# Designing a minibinder against a Prevotellaceae DUF4304 protein

A leucine on a surface loop stands out among the arginines and other polar residues of this site. The target is a DUF4304 domain-containing protein from Prevotellaceae, and the binder has 79 residues, with two helices facing it. All structures here are computed, as is every verdict on whether a mutation strengthens, weakens or maintains binding; nothing is measured.

Target sequence: MDRKKIAVRVIKEELSGFGFSQNGKEWFLGSDEVVFVLALQKSSFDDCLYFNVGIYIYSLSMITRTPKERECHIRTRLEDLFVHQIGRTPPNLYYTDTDEDFEKSLRILLKQFLCPLLSPLTNISGLKELYRNNVFSKSLISREAREIISNLS

Starting binder: DDDDDDSDSSRRRRRLKRIIDPLLDVLDDIAFQAREDDDLDEEIVEILFRIIKSIIDALDDVVDILEDNDDDDDDDDDD

The predicted pose of the binder on its target:
Amino acid sequence: MDRKKIAVRVIKEELSGFGFSQNGKEWFLGSDEVVFVLALQKSSFDDCLYFNVGIYIYSLSMITRTPKERECHIRTRLEDLFVHQIGRTPPNLYYTDTDEDFEKSLRILLKQFLCPLLSPLTNISGLKELYRNNVFSKSLISREAREIISNLS
Amino acid sequence: DDDDDDSDSSRRRRRLKRIIDPLLDVLDDIAFQAREDDDLDEEIVEILFRIIKSIIDALDDVVDILEDNDDDDDDDDDD
């Protein structure tokens, strides 16, 4: 409830300068090759709010509308994109006691951890580099997407 | 007959999404939790992902059939 509203506001504020478009509870940033999708998932079983990332690769399946995060060929929890960073610990959104701590942690996660990756996350060459660096080690990757991003050519 | 108009369709669709969304959430949790388990074979995780996408595609078809009068009804949670 309150955290969902905070998350929507913070995402708009932190990502607006990068050219994101919004469709419902999903934000997307793309190129001719790839669309990056950030989506909010409210758990139906508890009060947990998940931040999901999807990456849609047009060469695998062309669509004319914006893809939903669940349709993406690479899917991951947002916080799992940063598990291999050495020397920097991303904030843990699940250990925040107050809405103010949640908001502060989310801003740090978006501004300091996600935003520096947006450029490589939105093109095939960047995805190959991130894959080589194990950024997607905790991601769900379709077989066809893995064949593309694991290929050095 | 105005009693059977778009308002009833909107309520029915909202009710169906309320059923479908928890199913999708459970499937997502299963797939992500399996990915976190270092003991699971990567091929098993990929099969789970493929199963989830197939179910999502089928459920999206149901939602699309119901989505003739609403643009964005699950984004607002102010109540």

Each round mutates the reference, the best binder so far. Mutated residues always belong to the binder, and the partners they contact belong to the target.

## Round 1: R35->V

In the first helix, R35 lies against the target's K138, S139 and L140 and hydrogen-bonds to the backbone of S137 and S139. The mutation is expected to enhance affinity greatly, and the variant becomes the reference. Valine gives up the hydrogen bonds but still packs on K138 and L140. A compact nonpolar group probably suits the leucine better, and it removes a positive charge beside the lysine.

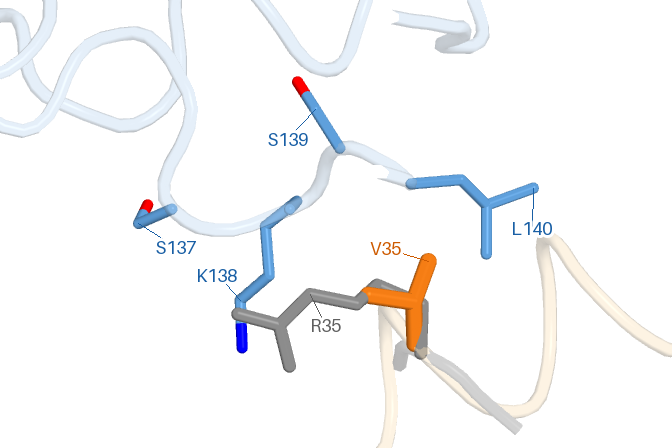
R35->V beside target residues S137 to L140, with the old side chain gray, the new one orange and the target's residues blue. These views use one predicted model apiece and draw its polar contacts as dashes; the text follows the consensus of the predictions, so the two can differ.

## Round 2: D28->N + D76->S + D77->E

D28, in the first helix, forms salt bridges with target R70 and R75, close to the like-charged E69. In the binder's tail, D76 grazes target K25 and D77 has no steady partner. Predicted binding is reduced, so the reference stays. N28 hydrogen-bonds to Q41, E69 and R75, while the binder shifts and its D25 loses a salt bridge to R70. The shift may matter, but no single mutation can be blamed.

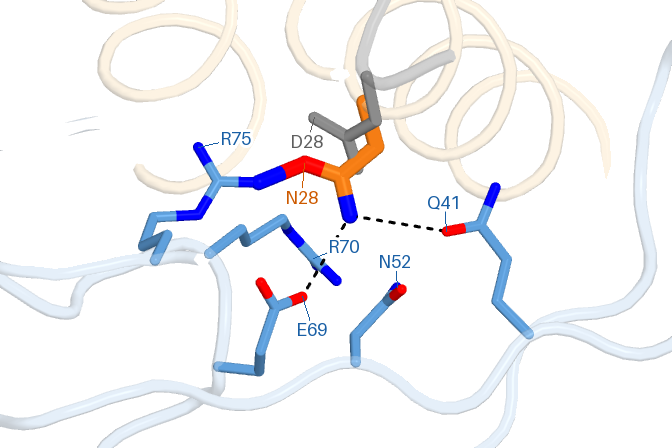
D28->N with target Q41, E69, R70 and R75.

## Round 3: L24->N + D25->R + E36->S

Along the first helix, L24 rests on target R70, D25 touches Q41 and pairs with R70, and E36 contacts D80 and K138. The modelled interface deteriorates sharply, and the binder can no longer be placed reliably. Putting an arginine where an acid faced R70 is one plausible cause.

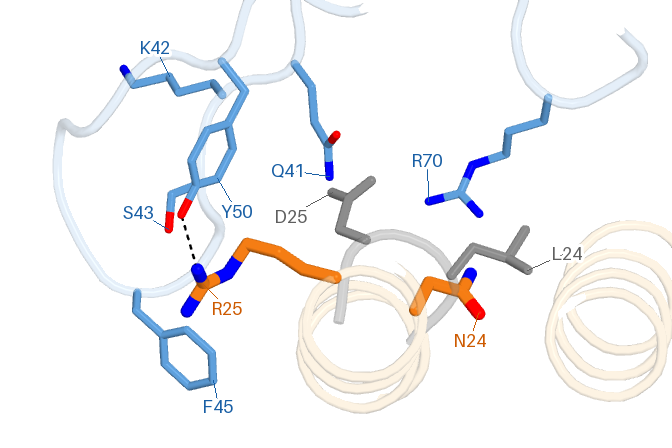
D25->R and L24->N near target Q41, F45 and R70.

## Round 4: D21->G + F32->K

D21 only brushes target R70, whereas F32, further along the first helix, packs against R75, T76, R77 and L140. The pair is predicted to diminish binding severely, leaving no trustworthy model of the complex. A lysine between arginines is the likelier problem, though glycine may also loosen the helix.

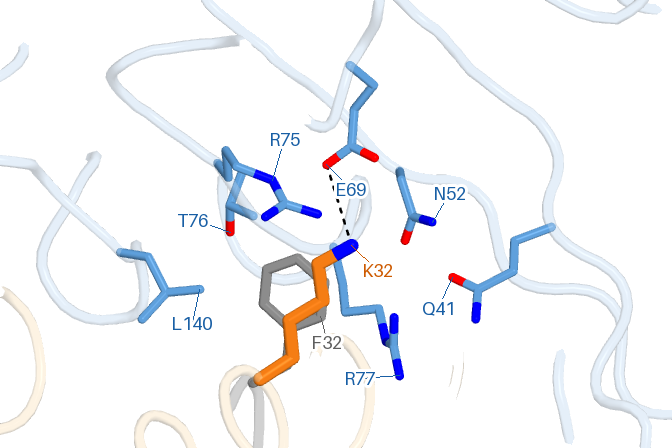
F32->K among target R75, T76, R77 and L140.

## Round 5: D28->T + E36->Y + L48->I

D28 pairs with target R70 and R75, E36 sits against the like-charged D80 and bonds to K138 through the backbone, and L48 in the second helix has no steady partner. Predicted binding is improved, and all three mutations enter the reference. T28 packs on Q41 and R75 and hydrogen-bonds to the latter, while I48 stays out of contact. Y36 hydrogen-bonds to D80, plausibly turning repulsion into attraction, though its share of the gain is not isolated.

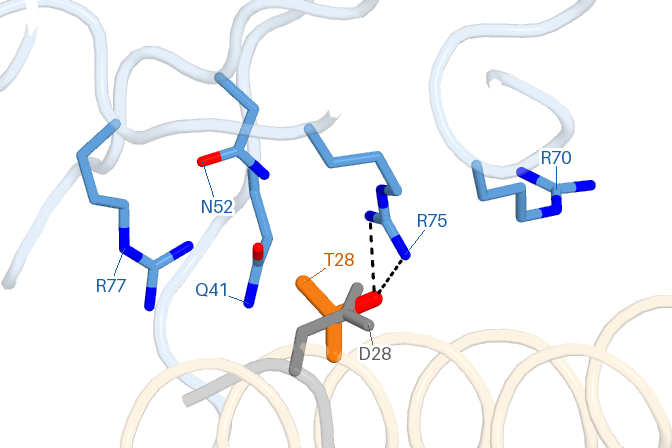
D28->T with target Q41, R70, R75 and R77.

## Round 6: L24->E + D25->H + F32->E

L24 leans on target R70, D25 on Q41, and F32 on R75, T76, R77 and L140. These mutations are expected to reduce affinity drastically, and no dependable binding mode emerges. Like lysine, glutamate at 32 cannot supply a ring's broad nonpolar face, which may matter more than charge, although the other mutations could contribute.

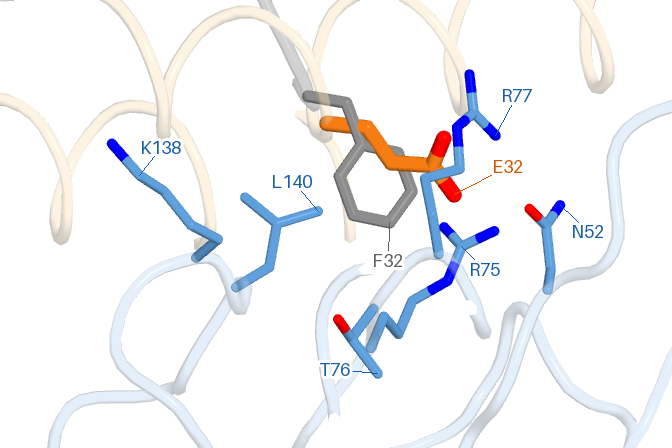
F32->E, overlaid on the earlier design's pose, near target R75, T76, R77 and L140.

## Round 7: D29->L + F49->A

D29, in the first helix, hydrogen-bonds to target Q41 and pairs with R77. F49, in the second, packs against R75, L140, I141 and S142. Predicted binding is much reduced. L29 finds no lasting partner and A49 hardly reaches L140, so the loss could reflect both missing polar bonds and an emptied packing site.

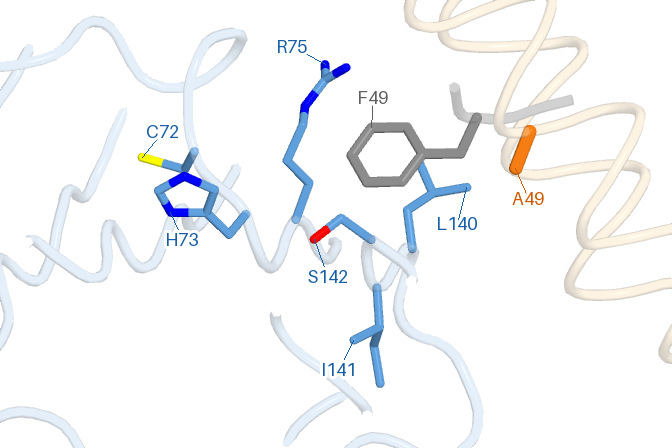
F49->A facing target R75, L140, I141 and S142.

## Round 8: A31->F + E42->K + D78->G

A31 in the first helix touches target L140, E42 in the second forms a salt bridge with R146, and D78 in the tail is free. The modelled interface deteriorates badly, with the binder's position left uncertain. Phenylalanine may be too large for the space beside L140, and lysine would be expected to repel R146.

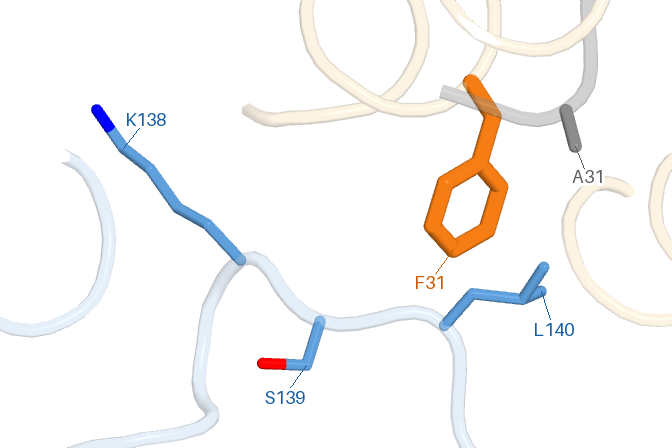
A31->F beside target K138, S139 and L140.

## Round 9: V35->I + Y36->F + D78->N

V35 packs on target K138 and L140, Y36 hydrogen-bonds to D80, and D78 has no steady partner. The combination is predicted to diminish binding greatly, and it yields no credible placement. Phenylalanine lacks the hydroxyl that can bond to D80, and isoleucine may fit the target loop poorly, but these effects cannot be separated.

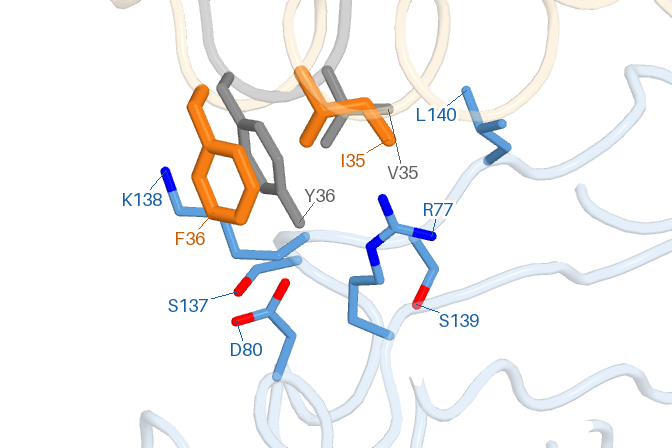
V35->I and Y36->F near target D80, K138 and L140.

## Round 10: F49->I

F49 spans the target's R75 and its L140 to S142 loop. This mutation alone is expected to reduce affinity steeply. I49 reaches only L140, and the binder also loses the contacts of V35 with L140 and E42 with R146. Taken with the alanine variant, this suggests that the site needs the reach and flat shape of a ring as well as hydrophobicity.

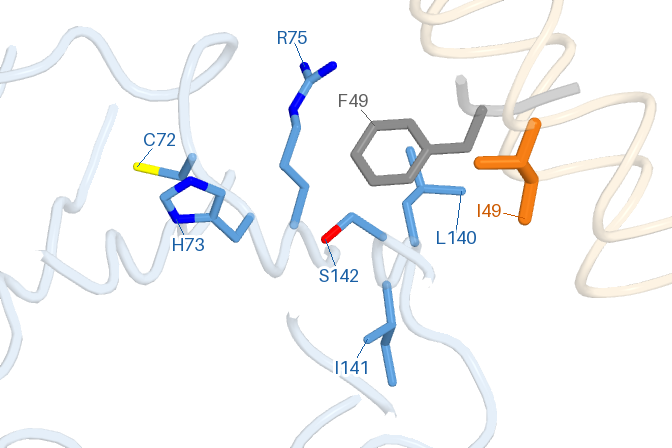
F49->I facing target R75, L140, I141 and S142.

## Round 11: D60->L

D60, late in the second helix, pairs with target R70 but lies near the acidic E71. Predicted binding is essentially unchanged, and the reference is kept. L60 packs on K68, R70 and E71, while the binder's D21 and D25 form salt bridges with R70. These contacts and the relief of repulsion probably offset the lost pairing.

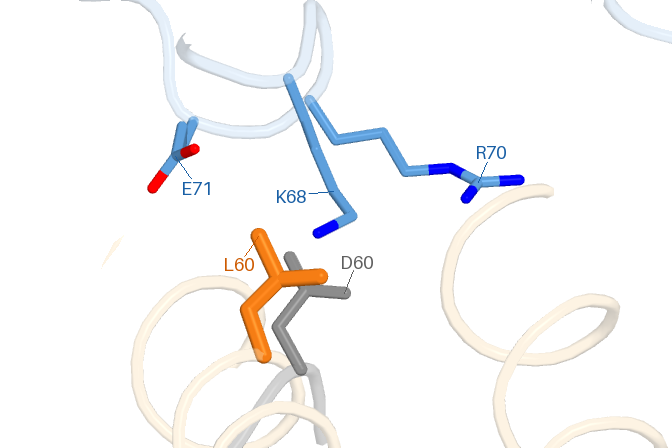
D60->L with target K68, R70 and E71.

## Round 12: T28->D

T28 packs on target Q41 and R75 and hydrogen-bonds to R75. With aspartate restored, the modelled interface is about as good, and threonine stays in the reference. D28 regains its salt bridges to R70 and R75, apparently an even trade. The gain in round 5 therefore probably owes more to the binder's Y36 or I48, and lost charge alone is unlikely to explain round 2.

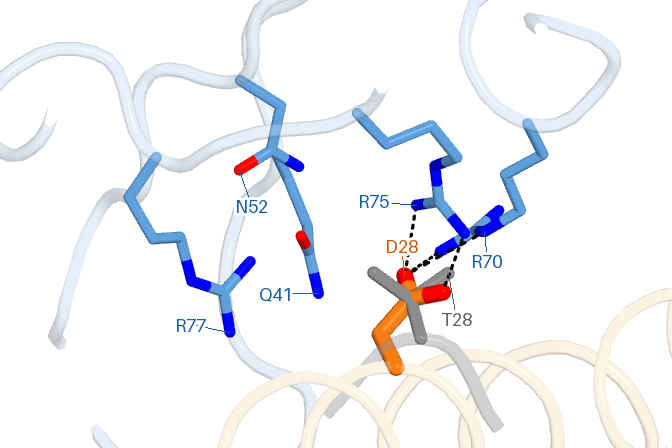
T28->D with target Q41, R70, R75 and R77.

## Round 13: I56->E + D64->Q + D77->W

In the second helix, I56 packs on target R70 and D64 pairs with K68, while D77 in the tail skims target K42. Predicted binding is heavily reduced. E56 still touches R70 and adds a salt bridge to R75, but Q64 and W77 make no steady contact, and the binder's K53 loses its bond to the backbone of E71. Burying a charge at 56 may cost more than the new pairing returns, though the cause is not isolated.

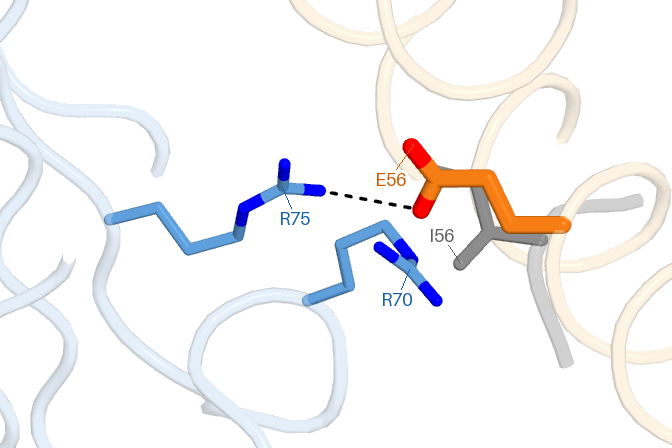
I56->E beside target R70 and R75.

## Round 14: K53->I

K53, in the second helix, packs on target E71 and hydrogen-bonds to its backbone. The mutation is predicted to diminish binding by a wide margin. I53 makes only a glancing contact with S142. The likely reason is that isoleucine has neither the length nor the amino group to reach and bond with that backbone.

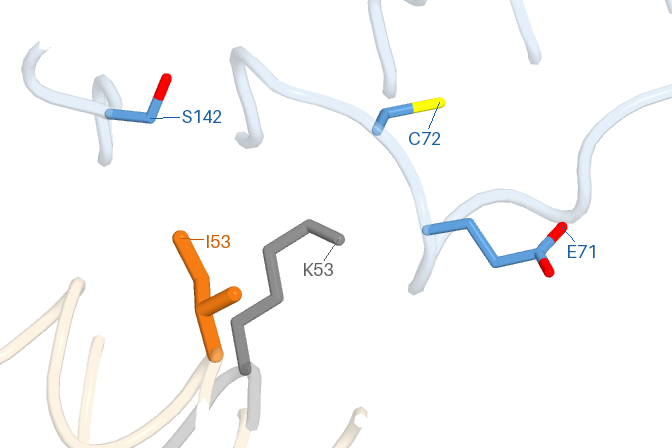
K53->I near target E71, C72 and S142.

## Round 15: L24->M + D29->L + F32->M

L24 touches target R70, D29 bonds to Q41 and R77, and F32 lies across R75, T76, R77 and L140. The modelled interface deteriorates severely, and the binder finds no convincing position. Flexible methionine may be a poor substitute for the ring at 32, and leucine at 29 again removes a polar group.

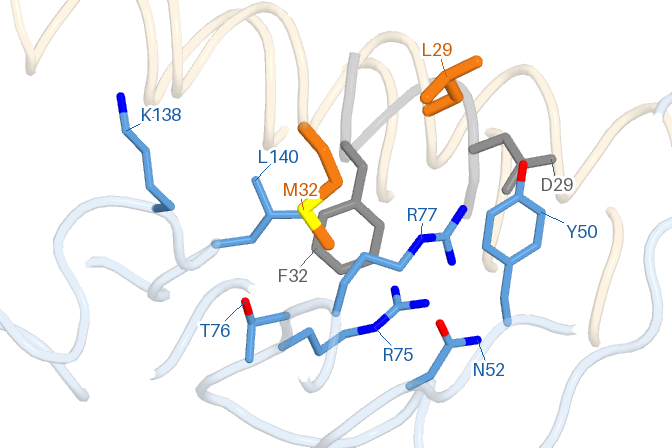
F32->M and D29->L near target R75, T76, R77 and L140.

## Round 16: D29->N

D29 has a hydrogen bond to target Q41 and a salt bridge to R77. The mutation is expected to leave affinity about the same, and it is not carried forward. N29 hydrogen-bonds to both partners, suggesting that a polar group is enough here even without a charge.

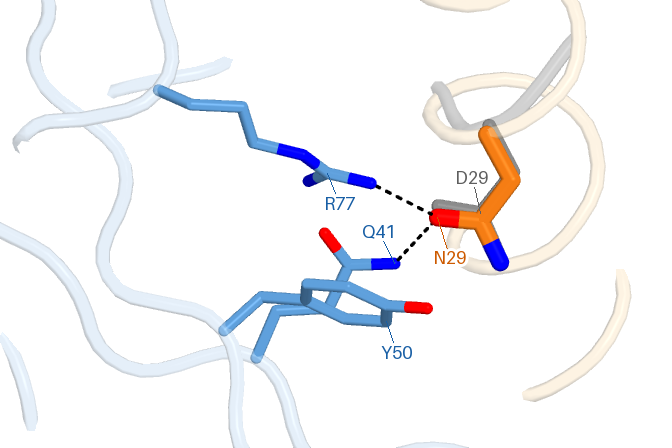
D29->N with target Q41, Y50 and R77.

## Round 17: L24->I + R50->E

L24 packs on target R70, and the binder's R50, in the second helix, has no steady partner. The pair is predicted to boost binding and joins the reference. I24 keeps the contact with R70, while E50 packs on S142 and hydrogen-bonds to the backbone of R143. An acid probably suits this stretch near R143 and R146 better than another arginine, though neither mutation is tested alone.

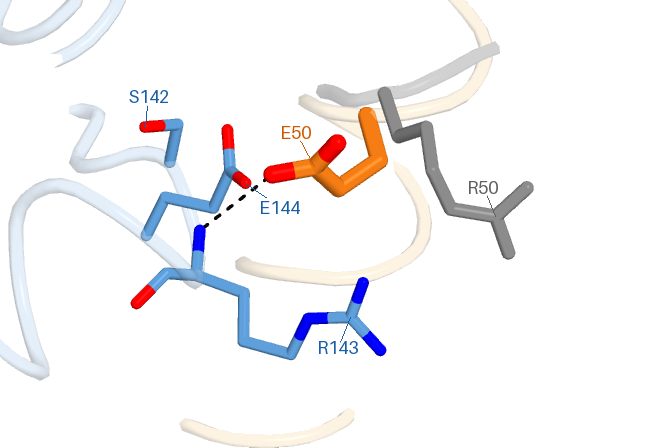
R50->E beside target S142, R143 and E144.

## Round 18: D74->E

D74 lies in the binder's tail, with no lasting target contact. Predicted binding is practically unchanged, so the reference stands. E74 has no partner either, which probably explains why its extra length makes little difference.

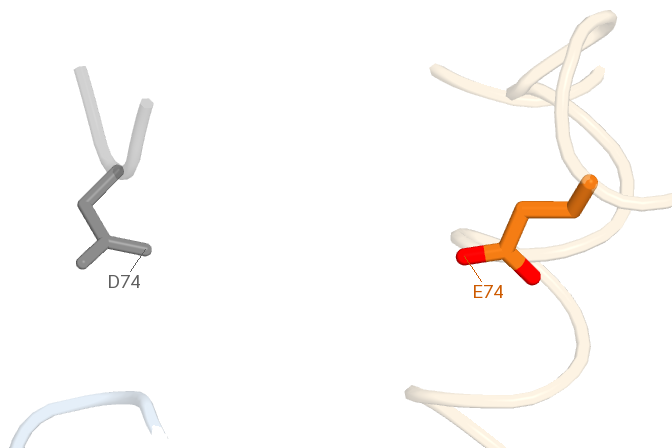
D74->E, with the old binder overlaid on the new pose and no target residue near enough to show.

## The resulting design

The best design comes from round 17 and carries L24->I + D28->T + R35->V + E36->Y + L48->I + R50->E. Its interface is modelled with confidence, and its predicted binding is far better than that of the starting binder.

Final binder: DDDDDDSDSSRRRRRLKRIIDPLIDVLTDIAFQAVYDDDLDEEIVEIIFEIIKSIIDALDDVVDILEDNDDDDDDDDDD

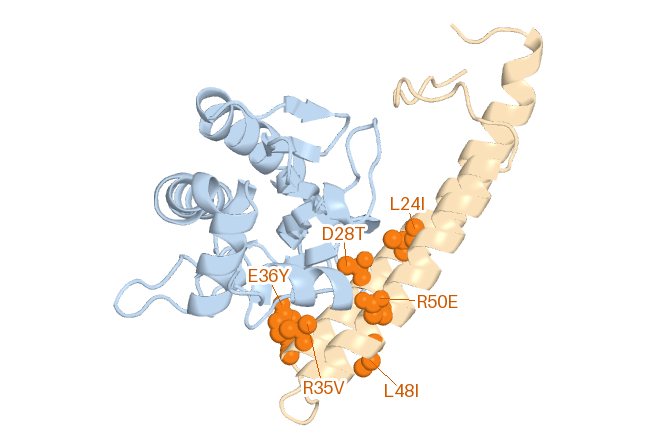
The final complex, with the target pale blue, the binder pale orange and the side chains that differ from the start as orange spheres.

## What the target wants from a binder

The predictions favor a nonpolar cluster around target L140: a small residue at binder position 31, valine at 35, and phenylalanines at 32 and 49 that also lie against target R75. They also favor lysine at 53, bonded to the backbone of target E71. The evidence is firmest for 35, 49 and 53, each mutated alone.

Around this core, the models favor tyrosine at 36 facing target D80, acids at 42, 46 and 50 toward target S142, R143 and R146, and aliphatic side chains at 24 and 56 against target R70. There is latitude at 28 (threonine or aspartate), 29 (aspartate or asparagine) and 60 (aspartate or leucine).

On these predictions, avoid replacing either phenylalanine with a nonaromatic residue or giving up the lysine's hydrogen bond. Added bulk at 31, leucine at 29 and new positive charges facing the target's arginines also look unfavorable, although each appears only alongside other mutations.